Fitting a minibinder to a mimivirus KilA-N domain

A protein surface that mixes oily and charged side chains poses an awkward problem. A binder has to cover the nonpolar parts closely enough to displace water, while leaving the charges either solvated or suitably paired. The KilA-N domain of R878, a putative KilA-N domain-containing protein from Acanthamoeba polyphaga mimivirus, presented such a site: mostly helical, with aromatic and aliphatic residues lying among glutamates, lysines and arginine.

The target sequence: NYSKGKFGNFHVVIMKKNGYMNATKLCDNISNKYKNKKFKHWNENKNSKELIEELSNFLKLPKNELIILKKGGTNTEIRGSYAHPVLITHIAYWISPKFAVRIGFCMEEW

The starting design, a 64-residue minibinder with four helices: SREERRERLRRLYERWIGASDEDIIREVARQSGVEEAEIAENLRAFPMSKRKRVRALVRLVLAQ

Modelled complex:
């Protein structure tokens, strides 16, 4: 049900059925270089909330289908919030333009 | 709509498929604010065909 993708020097988890990427682990993998760049912080940002609302309206999907929380039970490798690719790109830019360039090239593998 | 996005991607792809790697690197640098040398290194890190590189560039540009 899940596959691992490669983002530069680290692996991320992708939900196979929809192609959504684990945004929690994406941010956690780089948070020690980019302080306060946790998914929780992005998700609370005013600009992020506006983006999610606009994307929801554009795709005609409720917000809980754009960001899907998986608690994971005993499997901590898949735990986290899985986000629509448009949101992943925005998260990457929020972290840094350098990271966004890497994400852009990596997304072609999907 | 998905079809409208695909049409925009196709137009940008056609524009960039004929460009040199140098021109692609320069445009990514301009759009991202990242230095050209760093972008060249990112392209080497993901060894893929020029067509895939152009598609990735187009998606990166459209994500802004």
């Amino acid at each position: 049900n899940y596959s691992k993708g490669k983002f530069g020097n680290f692996h991320v988890v992708i939900m196979k059925k929809n192609g959504y990427m684990n945004a929690t682990k994406l941010c956690d993998n780089i948070s020690n270089k980019y302080k306060n760049k946790k998914f929780k912080h992005w998700n609370e940002n005013k600009n992020s909330k506006e983006l999610i609302e606009e994307l929801s309206n554009f795709l005609k999907l409720p917000k809980n289908e754009l960001i899907i929380l998986k608690k994971g039970g005993t499997n901590t490798e898949i735990r986290g919030s899985y986000a629509h690719p448009v949101l992943i790109t925005h998260i990457a830019y929020w972290i840094s333009p350098k990271f966004a360039v890497r994400i852009g090239f990596c997304m072609e593998e999907w | 709509s998905r079809e409208e996005r695909r049409e925009r991607l196709r137009r940008l792809y056609e524009r960039w498929i004929g460009a040199s790697d140098e021109d692609i690197i320069r445009e990514v640098a301009r759009q991202s604010g990242v230095e050209e040398a760093e972008i060249a290194e990112n392209l080497r890190a993901f060894p893929m065909s020029k067509r895939k590189r152009v598609r990735a560039l187009v998606r990166l540009v459209l994500a802004q």

At each step, a script made one or more swaps in the running best, and the variant took its place only if it came out ahead. Every structure and outcome described here was computed, and none rests on a measurement of affinity.

Step 1. The binder's Asn42 went to Met, Leu43 to Val, Met48 to Trp and Ala63 to His. Predicted binding was reduced. Neither the starting design nor this variant could be placed reliably on the target, so there were no contacts to explain the difference. The starting design remained the running best.

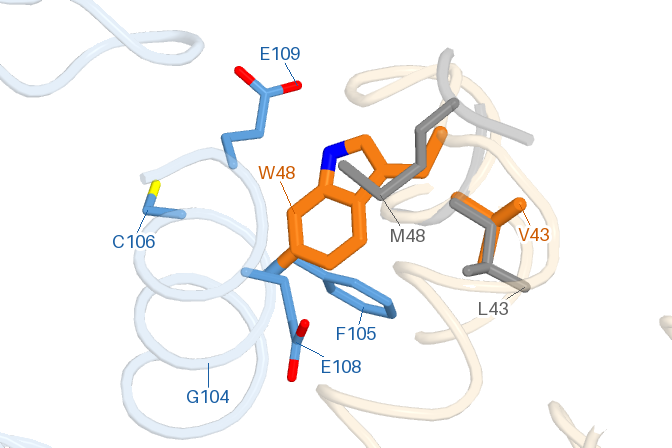
The swaps Met48 to Trp and Leu43 to Val, with old side chains in gray, new ones in orange, and target Gly104, Phe105, Cys106, Glu108 and Glu109 in blue. These views use one predicted model apiece and draw its polar contacts as dashes; the text goes by what most predictions agree on, which may be fewer bonds.

Step 2. Lys52 to Ser, in the binder's fourth helix, was predicted to weaken binding. The swap traded a long, positive side chain for a short, polar one, but the binder still lacked a dependable position on the target, leaving the cause unclear.

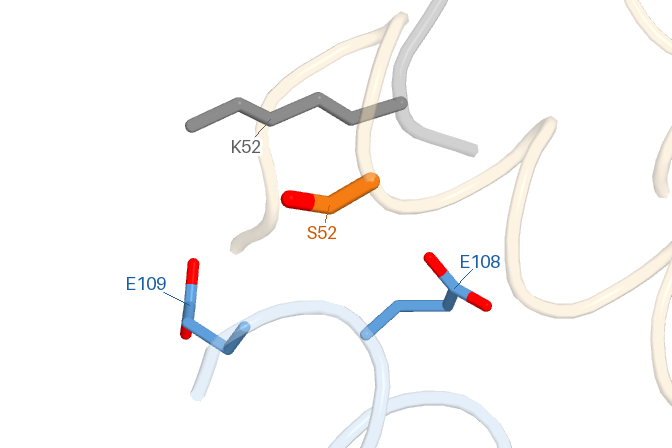
Lys52 to Ser, shown with target Glu108 and Glu109.

Step 3. Asn42 to Leu, in the binder's third helix, reduced predicted binding. Replacing this amide with a hydrocarbon of similar size was not enough to define a bound arrangement, and the swap was dropped.

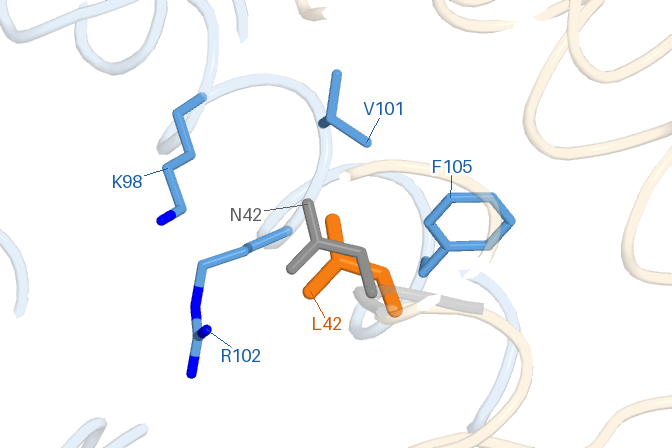
Asn42 to Leu, shown with target Lys98, Val101, Arg102 and Phe105.

Step 4. The binder's Ser32 went to Thr, Asn42 to Leu, Met48 to Leu and Lys52 to Ser. Predicted binding was improved, and a credible complex appeared. Thr32, in the second helix, rested against target Tyr93 and Val101, while Leu42 met target Val101, Arg102 and Phe105. Leu48, in a loop, lay against target Phe105 and Glu108, and Ser52 hydrogen bonded to that glutamate. Nonpolar cover with a polar partner at its edge plausibly suited this patch. Since Leu42 and Ser52 had each fared worse alone, the gain seemed to require the other swaps or the combination. All four were carried forward.

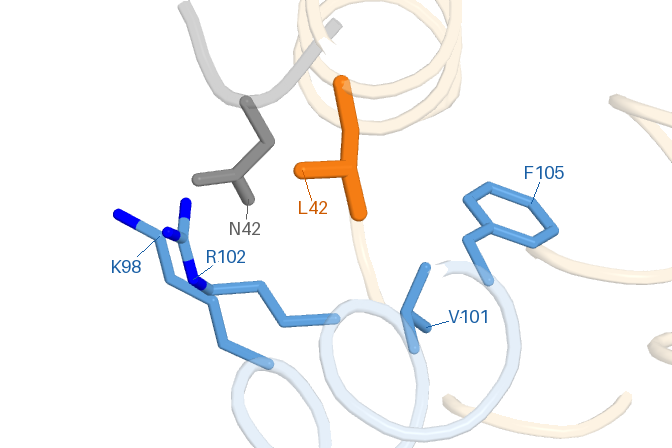
Asn42 to Leu, with Lys98, Val101, Arg102 and Phe105 of the target.

Step 5. Phe46 to Ser, in the loop before the binder's fourth helix, left predicted binding essentially unchanged. The ring had touched target Cys106 and Glu109. Serine gave up the cysteine but hydrogen bonded to the glutamate, while binder Ser52 lost its bond to target Glu108. Gains and losses may have cancelled, and the running best kept Phe46.

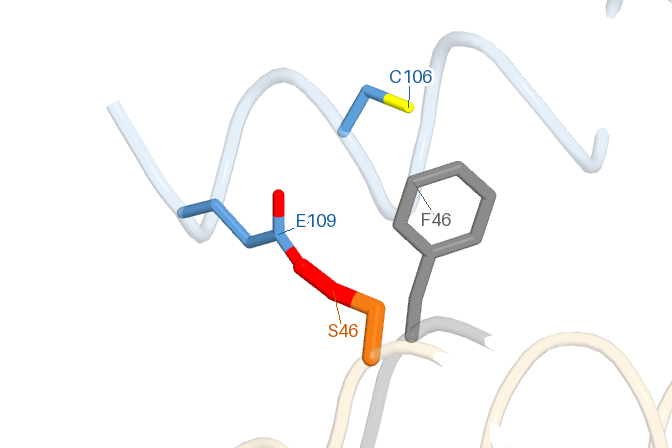
Phe46 to Ser, shown with target Cys106 and Glu109.

Step 6. The binder's Val28 went to Met, Phe46 to Val, Leu48 to Phe and Ser52 to Phe. Together they were predicted to weaken binding greatly. Val28 had touched target Val101, and the other three had lined the stretch from target Phe105 to Glu109. The variant had no trustworthy placement and was discarded. Crowding by larger side chains or loss of the serine hydroxyl could have contributed, but no single swap could be blamed.

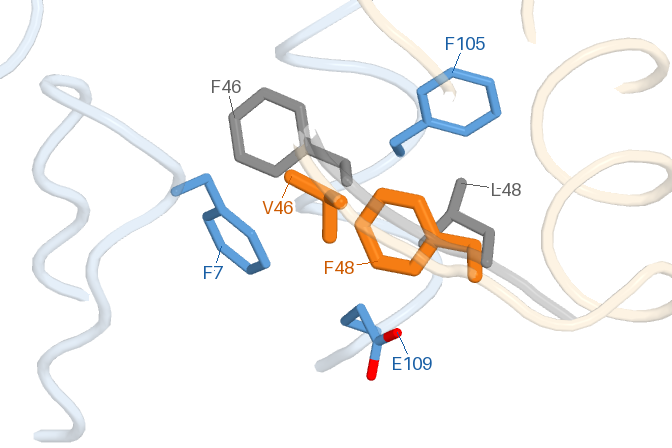
Leu48 to Phe and Phe46 to Val, with the old binder laid onto the new pose and target Phe7, Phe105 and Glu109 drawn.

Step 7. The binder's Ile17 went to Val, Ile39 to Val, Phe46 to Ser and Ala56 to Phe. This set was predicted to strengthen binding. In the fourth helix, Ala56 had reached only target Phe105, whereas Phe56 also covered Val101 and Gly104. Glycine has no side chain, so it can leave room for a ring to lie close against a helix. Ser46 hydrogen bonded to the backbone of target Phe105, Val39 retained contact with that residue, and position 17 still had no consistent target partner. The new ring was an appealing explanation, though it was never tested alone. All four swaps joined the running best.

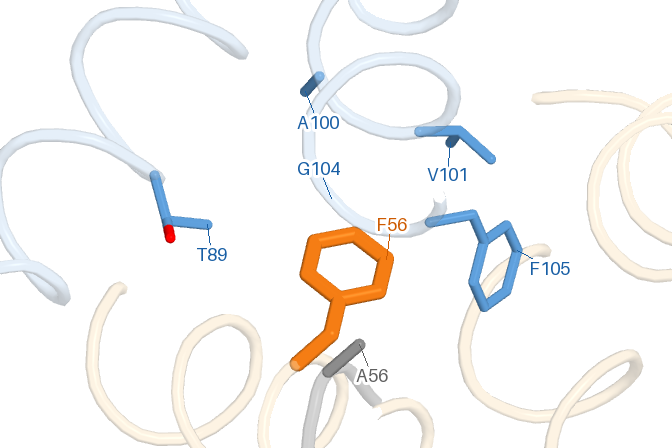
Ala56 to Phe, shown with target Thr89, Ala100, Val101, Gly104 and Phe105.

Step 8. The binder's Arg5 went to Met, Leu48 to Pro, Phe56 to Trp and Arg59 to Thr. Predicted binding fell sharply, and the complex could no longer be modelled with confidence. Arg59 had formed a salt bridge with target Glu109 and a hydrogen bond with Thr89, a role that short, neutral threonine was unlikely to fill. Arg5 had leaned on target Leu59 and Leu61. Proline might also have distorted the loop, or tryptophan overfilled the space at 56. None was kept.

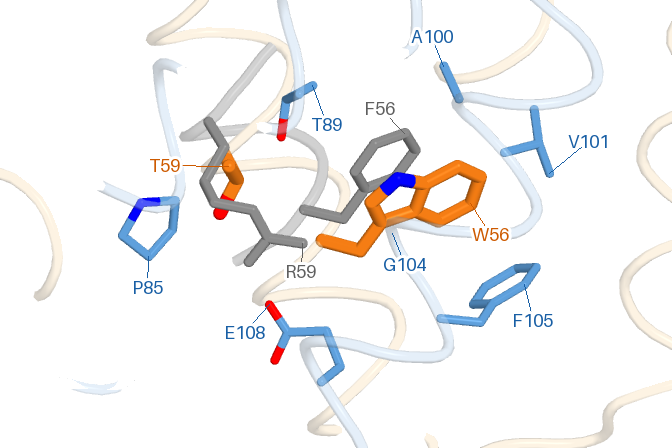
Phe56 to Trp and Arg59 to Thr, shown with target Pro85, Thr89, Ala100, Val101, Gly104, Phe105 and Glu108.

Step 9. With Ala40 to Arg, in the binder's third helix, predicted binding stayed about the same. Neither side chain engaged the target steadily, which probably explained the indifference to both size and charge. Some contacts shifted elsewhere without a net benefit, and Ala40 stayed.

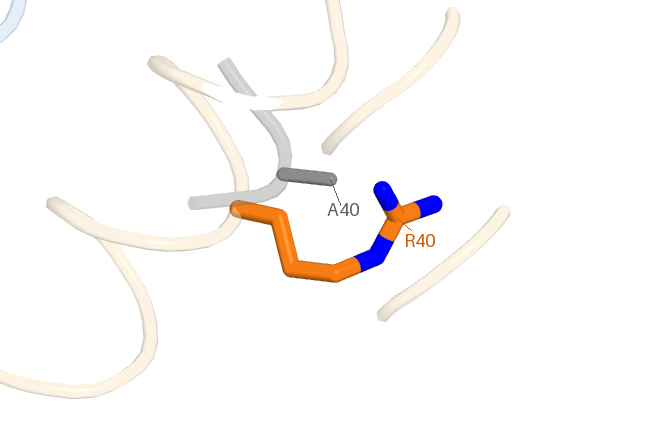
Ala40 to Arg, with no target residue close enough to be drawn.

Step 10. Ile24 to Phe, in the binder's second helix, was predicted to strengthen binding greatly. Both side chains contacted target Phe105, but a broad aromatic ring may have fitted against it better than branched isoleucine did. The wider interface also shifted: binder Arg2 and Arg6 settled against target Phe58, and binder Arg5 formed a salt bridge with target Glu54. Meanwhile, the binder's Ser46 lost its backbone hydrogen bond and Leu48 left target Cys106 and Met107. As the only swap, Phe24 earned the credit and was carried forward.

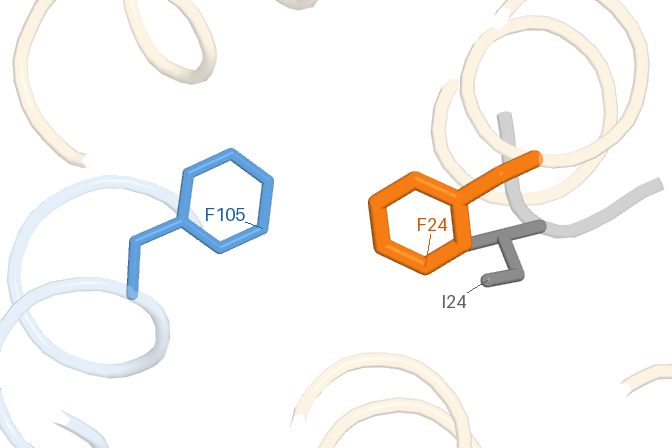
Ile24 to Phe, shown with target Phe105.

Step 11. Leu48 to Asp, in the binder's loop, greatly reduced predicted binding. Leucine had lain against target Phe105 and Glu108, and with aspartate no reliable complex emerged. The likely reason was that a carboxylate offered poor cover for the ring and repelled the glutamate. Leu48 was retained.

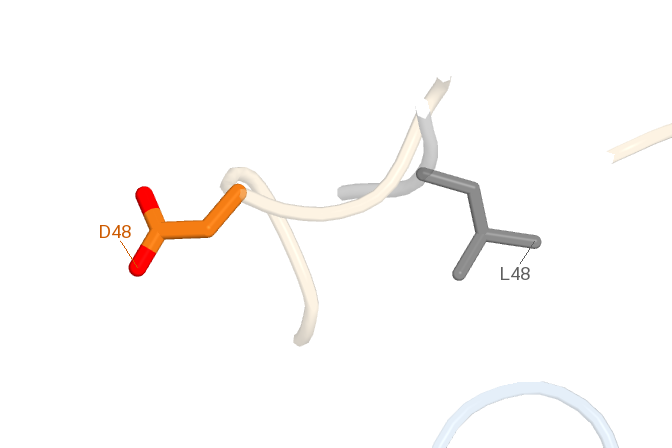
Leu48 to Asp, with the old binder laid onto the new pose and no target residue near enough to be drawn.

Step 12. The binder's Phe24 went to Ile, Ala40 to Glu, Leu42 to Ser and Leu48 to Met. Predicted binding was much reduced. Position 24 lost steady contact with target Phe105, and Ser42 kept that partner but no longer reached target Val101 or Arg102. Met48 preserved leucine's contacts and added target Cys106, while position 40 remained uninvolved. Thinner packing at 24 and 42 was the likeliest cause, in keeping with step 10. The running best stood.

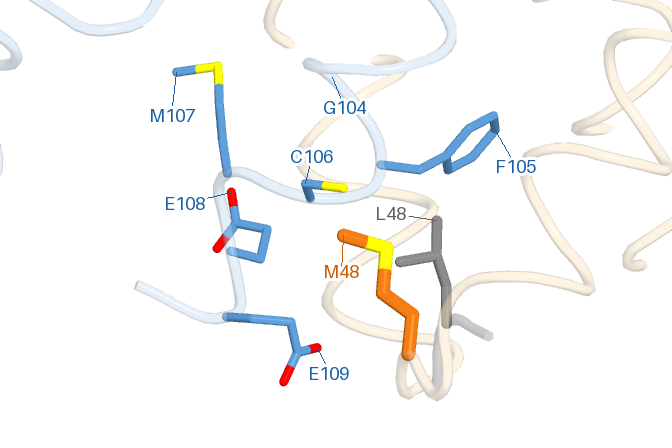
Leu48 to Met, shown with the target stretch from Gly104 to Glu109.

Step 13. The binder's Arg2 went to Ile, Ser52 to Arg, Leu62 to Tyr and Gln64 to Phe. The combination was predicted to weaken binding severely, and left the binder's position uncertain. Arg2 had hydrogen bonded to the backbone of target Phe58, Leu62 had nestled against target Phe58 and Val86, and Gln64 had only grazed target Tyr93. Arginine at 52 might have seemed a natural partner for target Glu108, but opposite charges also need room and suitable geometry. The effects could not be separated, and all four swaps were dropped.

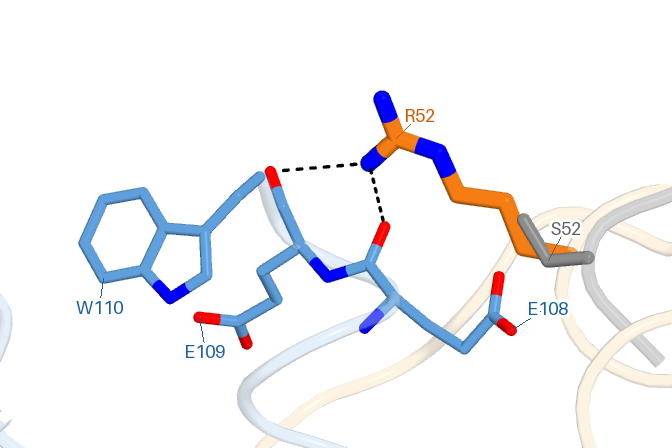
Ser52 to Arg, shown with target Glu108, Glu109 and Trp110.

Step 14. The binder's Phe24 went to Ile, Leu42 to Ser, Ser46 to Phe and Phe56 to Ala. A large drop in predicted binding followed. Ile24 had no lasting target contact, Ser42 lost target Val101 and Arg102, and Ala56 lost target Val101 and Gly104. Phe46 spread over target Phe105, Cys106 and Glu109, but a ring in the loop apparently could not replace the packing supplied by the helices. The variant was set aside.

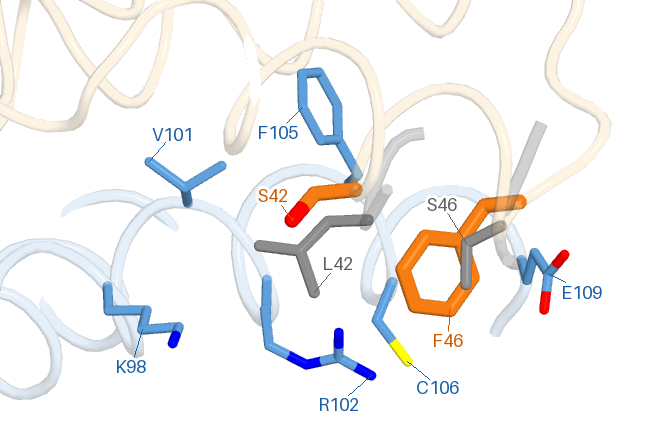
Ser46 to Phe and Leu42 to Ser, shown with target Lys98, Val101, Arg102, Phe105, Cys106 and Glu109.

Step 15. Leu43 to Trp, in the binder's third helix, improved predicted binding. Like leucine, tryptophan touched target Phe105, and its larger ring system probably covered it more fully. Binder Val28 now reached Phe105 too, Ser46 regained its bond to that residue's backbone, and binder Thr32 made a backbone hydrogen bond to target Tyr93. These gains apparently outweighed losses that included polar links to target Glu54 and Glu109. Trp43 was carried forward.

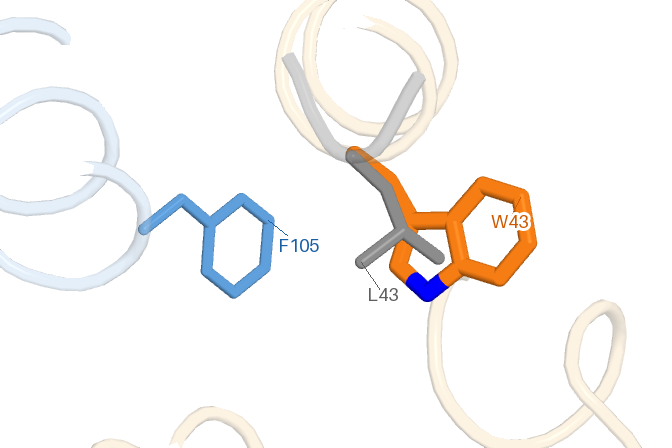
Leu43 to Trp, shown with target Phe105.

Step 16. Val34 to Trp, in the loop after the binder's second helix, was predicted to weaken binding greatly. Valine had sat against target Pro97, whereas the tryptophan variant found no convincing placement. This spot may have had room only for a compact side chain, and Val34 stayed.

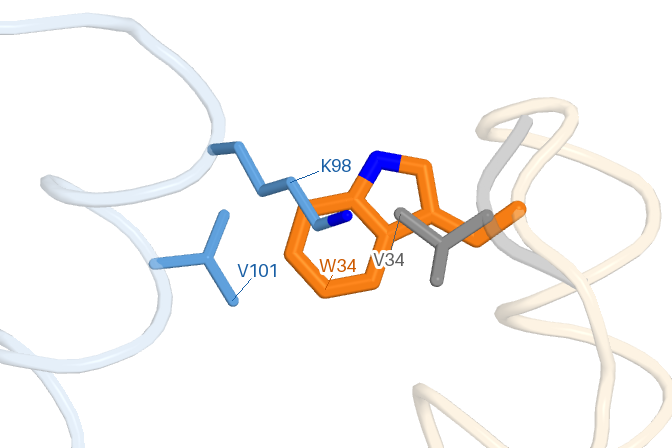
Val34 to Trp, with the old binder laid onto the new pose and target Lys98 and Val101 drawn.

The overall best was the design from step 15, with a confidently modelled interface and predicted binding far above that of the start. It carried the new residues Val17, Phe24, Thr32, Val39, Leu42, Trp43, Ser46, Leu48, Ser52 and Phe56.

Its sequence: SREERRERLRRLYERWVGASDEDFIREVARQTGVEEAEVAELWRASPLSKRSRVRFLVRLVLAQ

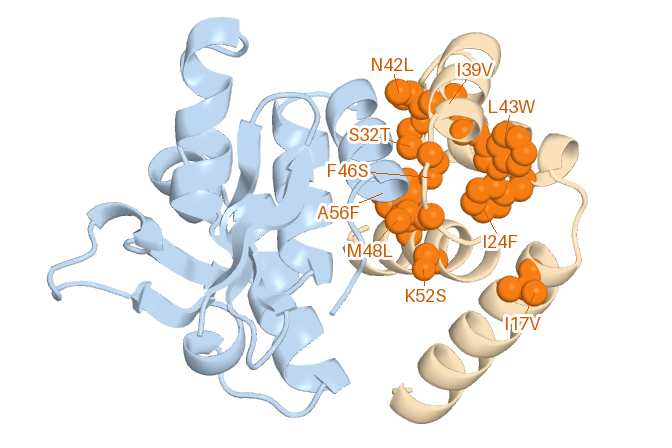
The whole final complex, with the target in pale blue, the binder in pale orange and side chains that differ from the start as orange spheres.

Above all, the predictions favored nonpolar cover around target Phe105 and Val101. The clearest evidence was for aromatic side chains at binder positions 24 and 43, each tested alone. Phe56, Leu42 and Leu48 extended that cover, although they arrived in groups, and the smaller Val28, Thr32 and Val39 filled in around them. A second patch, at target Phe58, was met by binder Leu9, Leu62 and the arginines at 2, 5 and 6.

At the edges, the favored design paired binder Arg59 with target Glu109 and Thr89, binder Glu38 with target Lys98, and binder Ser46 with the target backbone, though none was shown to be essential. The predictions argued most directly against a negative charge at binder position 48 and a bulky ring at 34. With less certainty, they also disfavored shrinking 42 or 56 and putting large side chains at 52 once the interface had formed. Added bulk was favored where it could lie against the target's Phe105.